The target is an anti-sigma-factor antagonist from Actinomycetes, a member of a protein family that binds anti-sigma factors and so helps to free sigma factors for transcription. The chain used here may be a single domain of it.

Target sequence: MNSTPSPREPRPRALPDCALLTLPPEIDLGNADDLLAMVVRTLAVEAEYPQVVVLDLTATDFMDSQGVRFVSTLRTRLPATTELRLATAPHGLVARVLRLSGLRRDVPVYDDLLEAVAGRSYVVG

The binder is an antibody Fv, with heavy chain HC and light chain LC. Residues are numbered sequentially along each chain.

Starting binder sequence: VH: EVKLVESGPELKKPGETVKISCKASGFTFTDFYINWVKQAPGKGLKWMGWIDADTGKTTYADDFKGRFAFSLETSASTAYLQINNLKNEDTATYFCARSTYLIGPLIYWGQGTTLTVSS VL: DIVMTQAPATLSVTPGDRVSLSCRASQSISINLYWYQQKSHESPRLLLKYVVLLQSGIPSRFSGSGSGSDFTLTINSVEPEDVGMYYCQNYQNDRLTFGGGTKLEIK

A model of the two together, with the target as the first chain:
């Protein structure tokens, strides 16, 4: 029986199974729909959805409102048992776009890929 | 059960052509890429390229542009590696391996096809 | 093209040893680094993905570290069944690149 993760409990965690998807240098009206379709197709062919999906935006230099919509739509498409996380370059345009859009309230954003994959907790046991 | 089954061993002479097959089962063939990997005797793994099982689009590693061709028989869930004008250095084991868009590791591999090219 | 360089070429060890295998990329590849084991006469088997994540069914004595261009596979306590070849692999720009491999053998 799969259990829903308990928020804020002080427990050590094993590293969850993860799919890391590296996104292109730009995400805008010209490619956002195709990118969404490709990501959904990639994830749908797995026998089981991974526990975590990390979108690697660390090499992405540009993202507009269509990129924000891509992320929010993907989050909606994923099952409740799959956590979506983002990784960005620190101090870049994409990190700023995500901050200003408010998306960070709903999707964790990391400035280090390894931390995004590991899902570092601020709770210390 | 995801399986990739390759055709049996081949013994060829220089100048001939070989066609190695990789038959897939246990998954929707057109959802994936099929990669080909060469391993010469006593040597490491060399990625040769992939074919998109949906579109037939191919990408070849630089060392494998020319005499090497990937193809599909979609109705048979089968990918092929053809090597033309065989040379002695083509003696190797050839693996097929499945991958998906945007995800790099190769989890499911065929058992390998041994090709011997000798005079 | 990215060149993946593995060292040493051969590593001779005693069971129980802690060993480390090096993989270096010719340019930064972030954490797009995978490790494979290949035993004699077998297909390669994925050990680790994204530097640190153990593939299902792989013993916990295997671990990975590194980022950018320098990576390490560690076997905490080598067992006789670990004999074989070890390859690192990068995936970037729709291309896969393997390192030259490290042979692990028992003295």
């Amino acid at each position: 029986m799969n259990s829903t993760p308990s928020p804020r409990e002080p427990r050590p965690r094993a590293l969850p199974d993860c799919a890391l998807l590296t996104l292109p240098p730009e995400i805008d009206l010209g490619n956002a729909d195709d990118l969404l379709a490709m990501v959904v197709r990639t994830l749908a062919v797995e026998a089981e959805y991974p526990q975590v999906v990390v979108l690697d935006l660390t090499a992405t230099d540009f993202m507009d409102s269509q990129g924000v919509r891509f992320v929010s739509t993907l989050r909606t498409r994923l099952p409740a048992t799959t956590e979506l996380r983002l990784a960005t370059a620190p101090h870049g345009l994409v990190a700023r776009v995500l901050r200003l859009s408010g998306l960070r309230r709903d999707v964790p954003v990391y400035d280090d890929l390894l931390e995004a994959v590991a899902g570092r907790s601020y709770v210390v046991g | 059960e995801v399986k990739l089954v390759e055709s049996g061993p081949e013994l060829k002479k220089p100048g001939e052509t070989v066609k190695i097959s990789c038959k897939a089962s246990g998954f929707t063939f057109t959802d994936f890429y099929i990669n080909w990997v060469k391993q010469a005797p006593g040597k490491g793994l060399k990625w040769m390229g992939w074919i998109d099982a949906d579109t037939g689009k191919t990408t070849y590693a630089d060392d494998f542009k020319g005499r090497f061709a990937f193809s599909l028989e979609t109705s048979a869930s089968t990918a092929y590696l053809q090597i033309n004008n065989l040379k002695n250095e083509d003696t190797a084991t050839y693996f097929c391996a499945r991958s998906t868009y945007l995800i790099g590791p190769l989890i499911y591999w065929g058992q390998g096809t041994t090709l011997t090219v000798s005079s | 093209d990215i060149v993946m360089t593995q060292a040493p070429a051969t590593l001779s060890v005693t069971p129980g040893d802690r060993v480390s295998l090096s993989c270096r990329a010719s340019q930064s590849i972030s954490i797009n680094l995978y490790w494979y084991q290949q035993k004699s006469h077998e297909s390669p088997r994925l050990l680790l993905k994204y530097v640190v994540l153990l593939q299902s069914g792989i013993p916990s004595r295997f671990s990975g570290s590194g980022s950018g261009s320098d990576f390490t596979l560690t076997i905490n306590s080598v067992e006789p069944e670990d004999v074989g070849m070890y390859y690192c692999q990068n995936y970037q720009n729709d291309r896969l690149t393997f390192g030259g491999g490290t042979k692990l053998e028992i003295k």

The site on the target combines a loop (Arg13 to Asp17), the strand that follows it (Cys18 to Thr22), a helix with the turn after it (Met38 to Glu46), and a second helix (Leu113 to Ala118). It is largely greasy, with charge at Asp17, Arg41 and Glu46. In the starting complex, HC covers the Met38 to Glu46 side, while LC covers the strand and the second helix. Structures and outcomes alike are computed, not measured: whether a mutation strengthens, weakens or preserves binding is a computer's judgement. Each candidate is compared with the reference, the best design so far.

The first candidate carries HC Tyr101→Asp, in CDR-H3. For the binder in complex with the target, this is predicted to be an affinity-reducing change. In the reference, Tyr101 lies against target Met38; Asp101 has no reliably placed contact. A likely reason is that a small, charged side chain is a poor partner for a greasy methionine. The reference stays as it is.

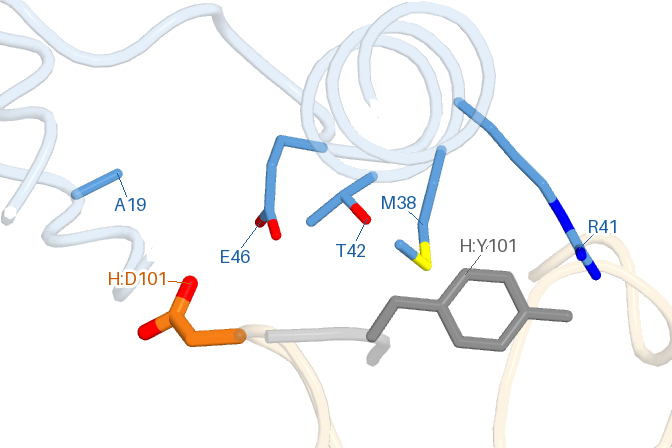
HC Tyr101→Asp beside target Met38 and Arg41, with the old side chain in gray, the new one in orange and the target's residues in blue. The close-ups each come from a single predicted structure, whose polar contacts are dashed; the text goes by what most predictions agree on, which may be fewer bonds.

The next candidate combines HC Leu102→Ala in CDR-H3 with LC Ile31→Asp in CDR-L1. The pair is predicted to weaken affinity for the target. Leu102 sits among target Leu21, Met38 and Val39, and Ile31 among Leu20, Leu113 and Leu114; neither replacement keeps a dependable contact. Lost greasy bulk on HC and a charge placed among leucines on LC probably both hurt, but the shares can't be separated. The reference is unchanged.

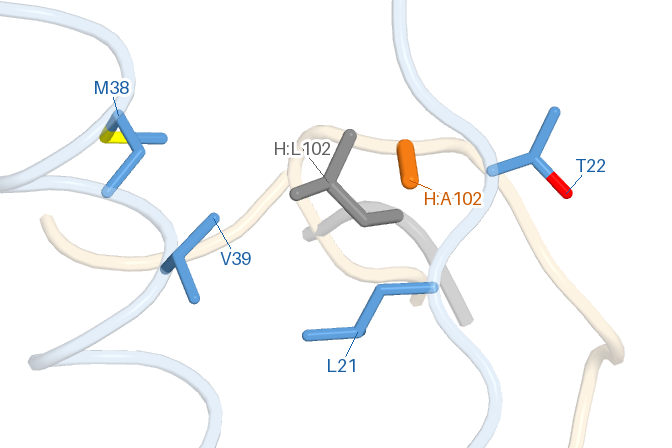
HC Leu102→Ala near target Leu21, Met38 and Val39.

Next comes LC Asn32→Leu, also in CDR-L1. As a result, affinity toward the target is predicted to be gained, and this candidate becomes the reference. The contacts explain little: residue 32 only grazes target Leu20 and Thr22 before and after. Nearby, LC Tyr50 adds contact with Cys18, while HC Asp31 loses its salt bridge with Arg41. Leucine may simply be more at ease than a polar amide beside Leu20.

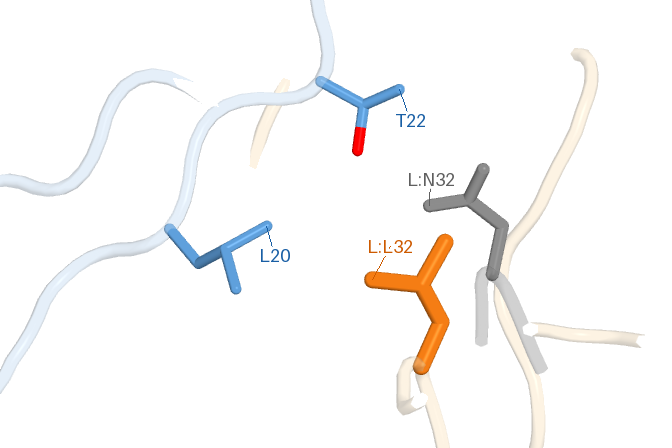
LC Asn32→Leu near target Leu20 and Thr22.

The following candidate pairs HC Asp52→Tyr in CDR-H2 with LC Tyr50→Asn in CDR-L2. With both in place, binding is predicted to hold steady, and the reference stays. On HC, a salt bridge with target Arg41 becomes a hydrogen bond, while HC Asp31 regains its own salt bridge there. On LC, Asn50 keeps Leu20 but gives up Cys18, Ala19 and the hydrogen bond to the backbone of Leu20. LC Lys49 also loses its bond to the backbone of Cys18. Gains and losses may offset each other, but the pair cannot show what either mutation does alone.

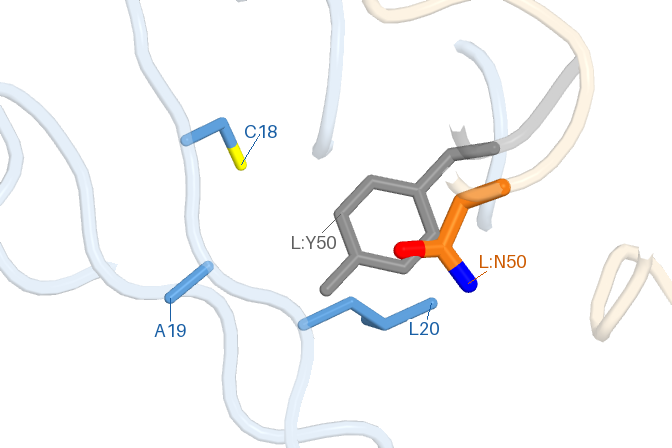
LC Tyr50→Asn near target Cys18, Ala19 and Leu20.

Another pair follows: HC Thr100→Gln in CDR-H3 and LC Lys49→Tyr, a framework residue beside CDR-L2. Together they are predicted to stabilize the complex with the target, and both are carried into the new reference. Thr100 touches only target Thr42; Gln100 reaches Leu15 and Val45 and hydrogen-bonds to the backbone of Thr42. Lys49 forms a salt bridge with Asp17 and a bond to the backbone of Cys18; Tyr49 trades the salt bridge for packing on Pro16 and Cys18, with hydrogen bonds to the backbone of Asp17 and Cys18. The whole pose shifts too, so the credit remains shared.

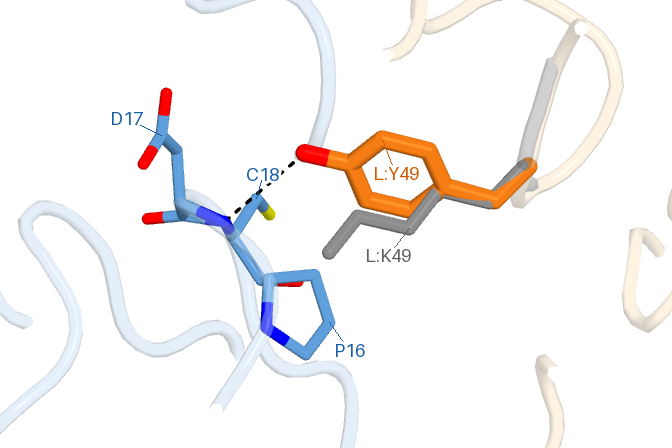
LC Lys49→Tyr near target Pro16, Asp17 and Cys18.

HC Gln100→Gly then tests one of these positions alone. It is predicted to be an affinity-reducing change, so Gln100 stays. Glycine has no side chain with which to replace the contacts to target Leu15 and Val45 or the hydrogen bond to Thr42, and no lasting contact remains. In this pose, the glutamine side chain itself appears to matter.

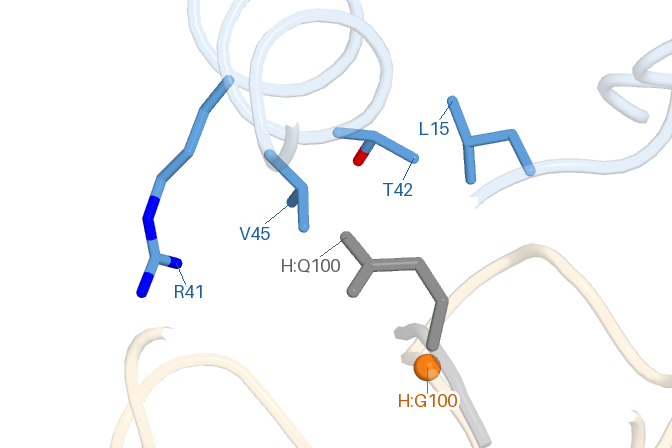
HC Gln100→Gly near target Leu15, Thr42 and Val45.

LC Tyr49→Leu tests the other position. It is predicted to weaken affinity for the target by a wide margin, and the reference is kept. Leu49 still rests on target Pro16 but loses Cys18 and both hydrogen bonds, which a purely greasy side chain cannot form. New contacts elsewhere, from HC Pro105 to Pro16, HC Tyr108 to Ala14 and the backbone of LC Ser56 to Asp17, evidently do not compensate.

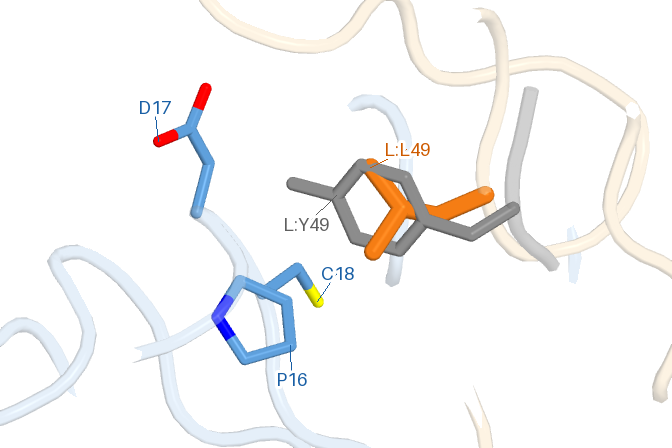
LC Tyr49→Leu near target Pro16, Asp17 and Cys18.

The next candidate is LC Tyr50→Val, in CDR-L2. As a result, much affinity toward the target is predicted to be lost, and Tyr50 remains. It lies across target Cys18, Ala19, Leu20 and Val117 and hydrogen-bonds to the backbone of Leu20. Val50 has no reliably placed contact. Valine is greasy, but it is smaller and has no hydroxyl, so it probably cannot fill both roles.

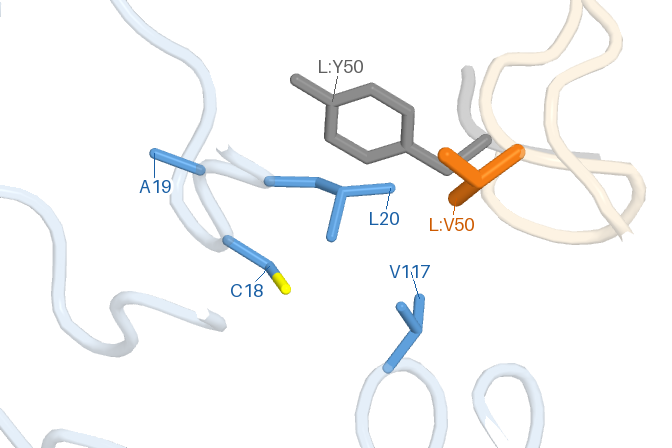
LC Tyr50→Val near target Cys18, Ala19, Leu20 and Val117.

HC Gln100→Glu comes together with LC Leu53→Phe, in CDR-L2. With the two combined, binding is predicted to weaken severely, and neither is adopted. Gln100 loses its contacts with target Leu15, Val45 and Thr42, and Leu53 loses those with Cys18 and Val117; neither newcomer is placed with confidence. A negative charge at 100 and a bulkier ring at 53 are both plausible causes, but the pair does not tell them apart.

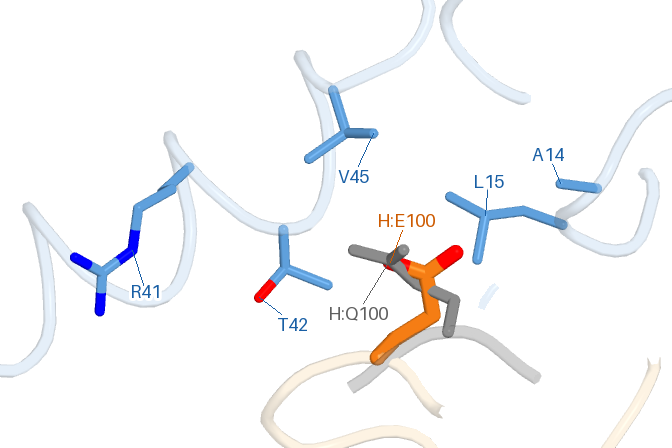
HC Gln100→Glu near target Leu15, Thr42 and Val45.

LC Tyr49→Ser returns to the framework position. It is predicted to destabilize the complex with the target, so the reference stands. Serine keeps a hydroxyl but loses the ring, and no stable contact with target Pro16, Asp17 or Cys18 survives. Polarity without size seems insufficient here.

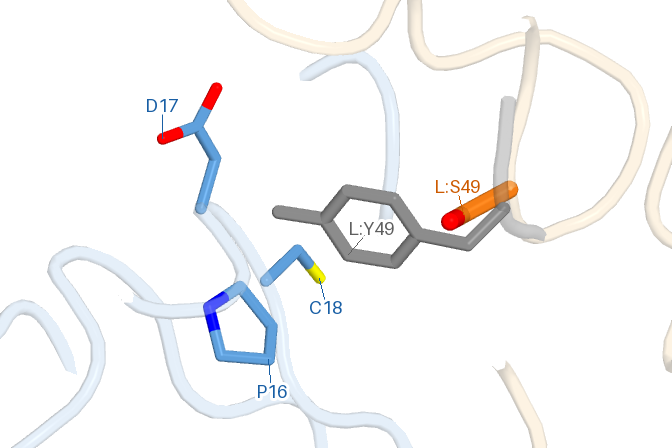
LC Tyr49→Ser near target Pro16, Asp17 and Cys18.

HC Tyr101→Phe removes only a hydroxyl. It is predicted to be an affinity-neutral change, and the reference keeps Tyr101. Both rings lie against target Met38, so the aromatic ring probably does the work there and the hydroxyl adds little.

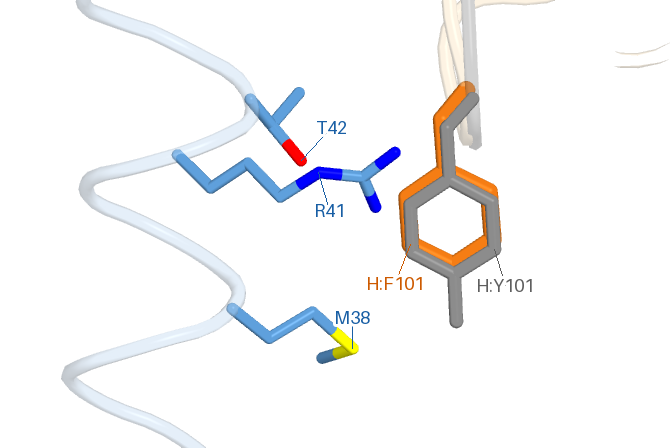
HC Tyr101→Phe near target Met38, Arg41 and Thr42.

The next candidate joins HC Asp31→Leu in CDR-H1 to LC Ile31→Met in CDR-L1. The pair is predicted to weaken affinity for the target, and it is not kept. Leu31 on HC gains firmer contact with target Val45, where Asp31 only brushes Val45 and Glu46. Met31 on LC keeps Leu113, Leu114 and Val117 but drops Leu20, which LC Leu32 now covers. HC Asp54 gains a salt bridge with Arg41, while LC Tyr50 loses Val117. These mixed changes do not clearly explain the result or identify the weaker mutation.

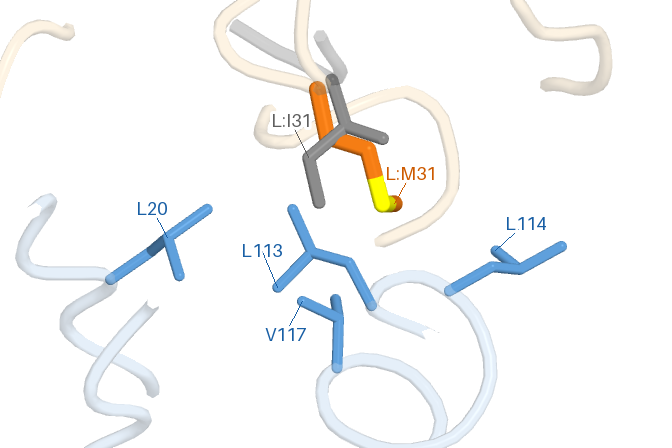
LC Ile31→Met near target Leu20, Leu113, Leu114 and Val117.

LC Tyr49→Lys puts the starting residue back into the current pose. As a result, affinity toward the target is predicted to be lost, and Tyr49 stays. The salt bridge with target Asp17 and the bond to the backbone of Cys18 return, but packing on Pro16 and Cys18 goes. On HC, Arg98 loses its bond to the backbone of Ala14, Gln100 loses Leu15 and Ile103 loses Pro16. The regained charge pair probably cannot make up for the missing ring.

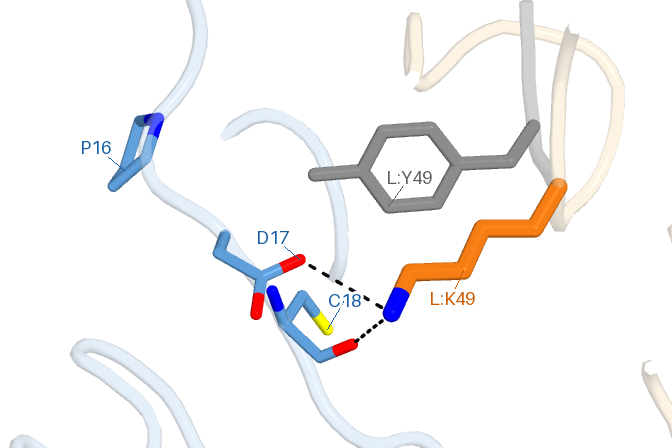
LC Tyr49→Lys near target Pro16, Asp17 and Cys18.

LC Tyr50→Lys is next. With it, binding is predicted to weaken greatly, and the reference is retained. None of the tyrosine's contacts with target Cys18, Ala19, Leu20 and Val117 is reliably replaced. Lysine is long and polar, but its charge and lack of a ring suit this greasy patch poorly.

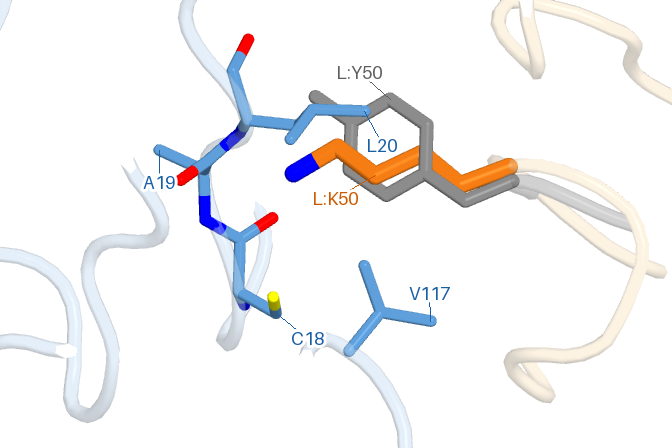
LC Tyr50→Lys near target Cys18, Ala19, Leu20 and Val117.

HC Pro105→Met changes the far part of CDR-H3. It is predicted to stabilize the complex with the target, and it joins the reference. Pro105 only skims target Pro16, whereas Met105 packs against it, probably because its side chain is longer and still greasy. HC Ile103 leaves Pro16, but HC Asp31 gains a hydrogen bond to the backbone of Glu46 and HC Tyr101 gains contact with Arg41.

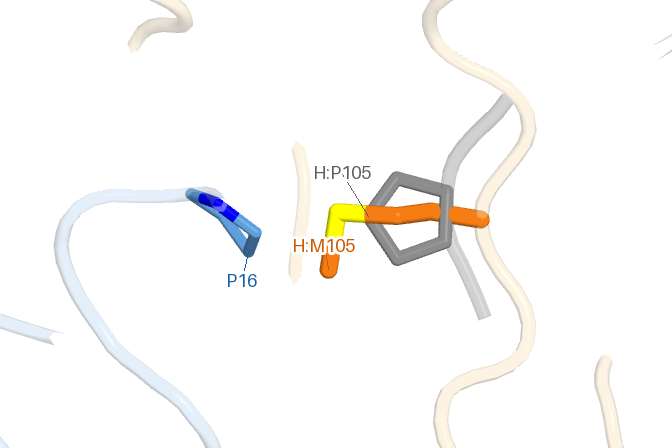
HC Pro105→Met near target Pro16.

HC Tyr101→Phe is then tried again, now with Met105 present. It is again predicted to be an affinity-neutral change, and the reference keeps its tyrosine. Phe101 retains Met38 and Arg41, adds contact with Thr42, and preserves the hydrogen bond from its own backbone to Thr42. This fits the earlier inference that the hydroxyl is dispensable.

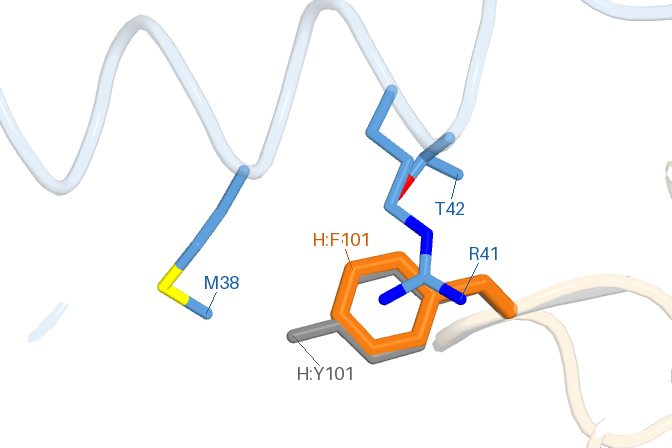
HC Tyr101→Phe near target Met38, Arg41 and Thr42, with HC Met105 in the binder.

The overall best design is therefore the one with HC Thr100→Gln, HC Pro105→Met, LC Asn32→Leu and LC Lys49→Tyr. It is predicted to bind far better than the starting design, with a confidently modelled interface.

Final binder sequence: VH: EVKLVESGPELKKPGETVKISCKASGFTFTDFYINWVKQAPGKGLKWMGWIDADTGKTTYADDFKGRFAFSLETSASTAYLQINNLKNEDTATYFCARSQYLIGMLIYWGQGTTLTVSS VL: DIVMTQAPATLSVTPGDRVSLSCRASQSISILLYWYQQKSHESPRLLLYYVVLLQSGIPSRFSGSGSGSDFTLTINSVEPEDVGMYYCQNYQNDRLTFGGGTKLEIK

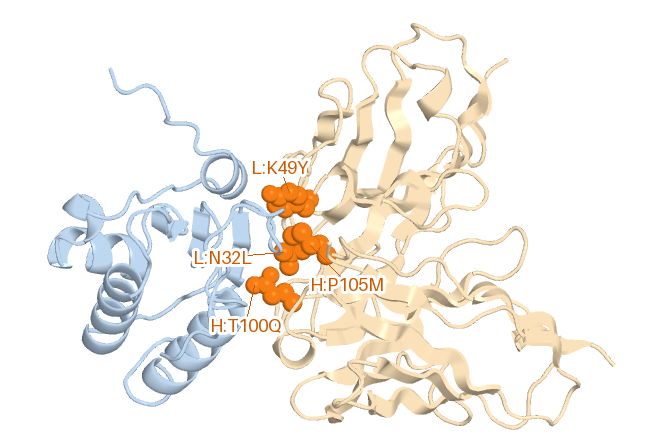
The whole final complex, with the target in pale blue, the binder in pale orange and the side chains that differ from the start as orange spheres.

What this target wants, as far as the predictions go, is a mostly greasy surface with a few well-placed polar groups. LC 49 and LC 50 carry much of the interface. At 49, tyrosine is favored over leucine, serine and lysine, which suggests a need for both a ring and a polar end against Pro16, Asp17 and Cys18. At 50, tyrosine is favored over valine and lysine; asparagine is tolerated only in a pair and an earlier pose, so it is no proven substitute.

On HC, position 101 favors an aromatic ring against Met38, with or without a hydroxyl, and disfavors aspartate. Position 100 favors glutamine over glycine; glutamate looks risky, though it is tested only alongside another mutation. Position 105 favors a longer greasy side chain against Pro16. Greasy residues at HC 102, LC 31 and LC 53 also look worth keeping, but the evidence comes from paired mutations. Leucine at LC 32 is favored for reasons the contacts leave open. Near Arg41, an acidic residue such as HC Asp52 makes a sensible partner, though its replacement by tyrosine in a pair costs nothing overall. HC Asp31 is less clear-cut, since it bonds to the backbone of Glu46 while sitting close to that residue's like charge. Above all, the predictions advise against putting charge into the greasy patches or trimming the side chains that fill them.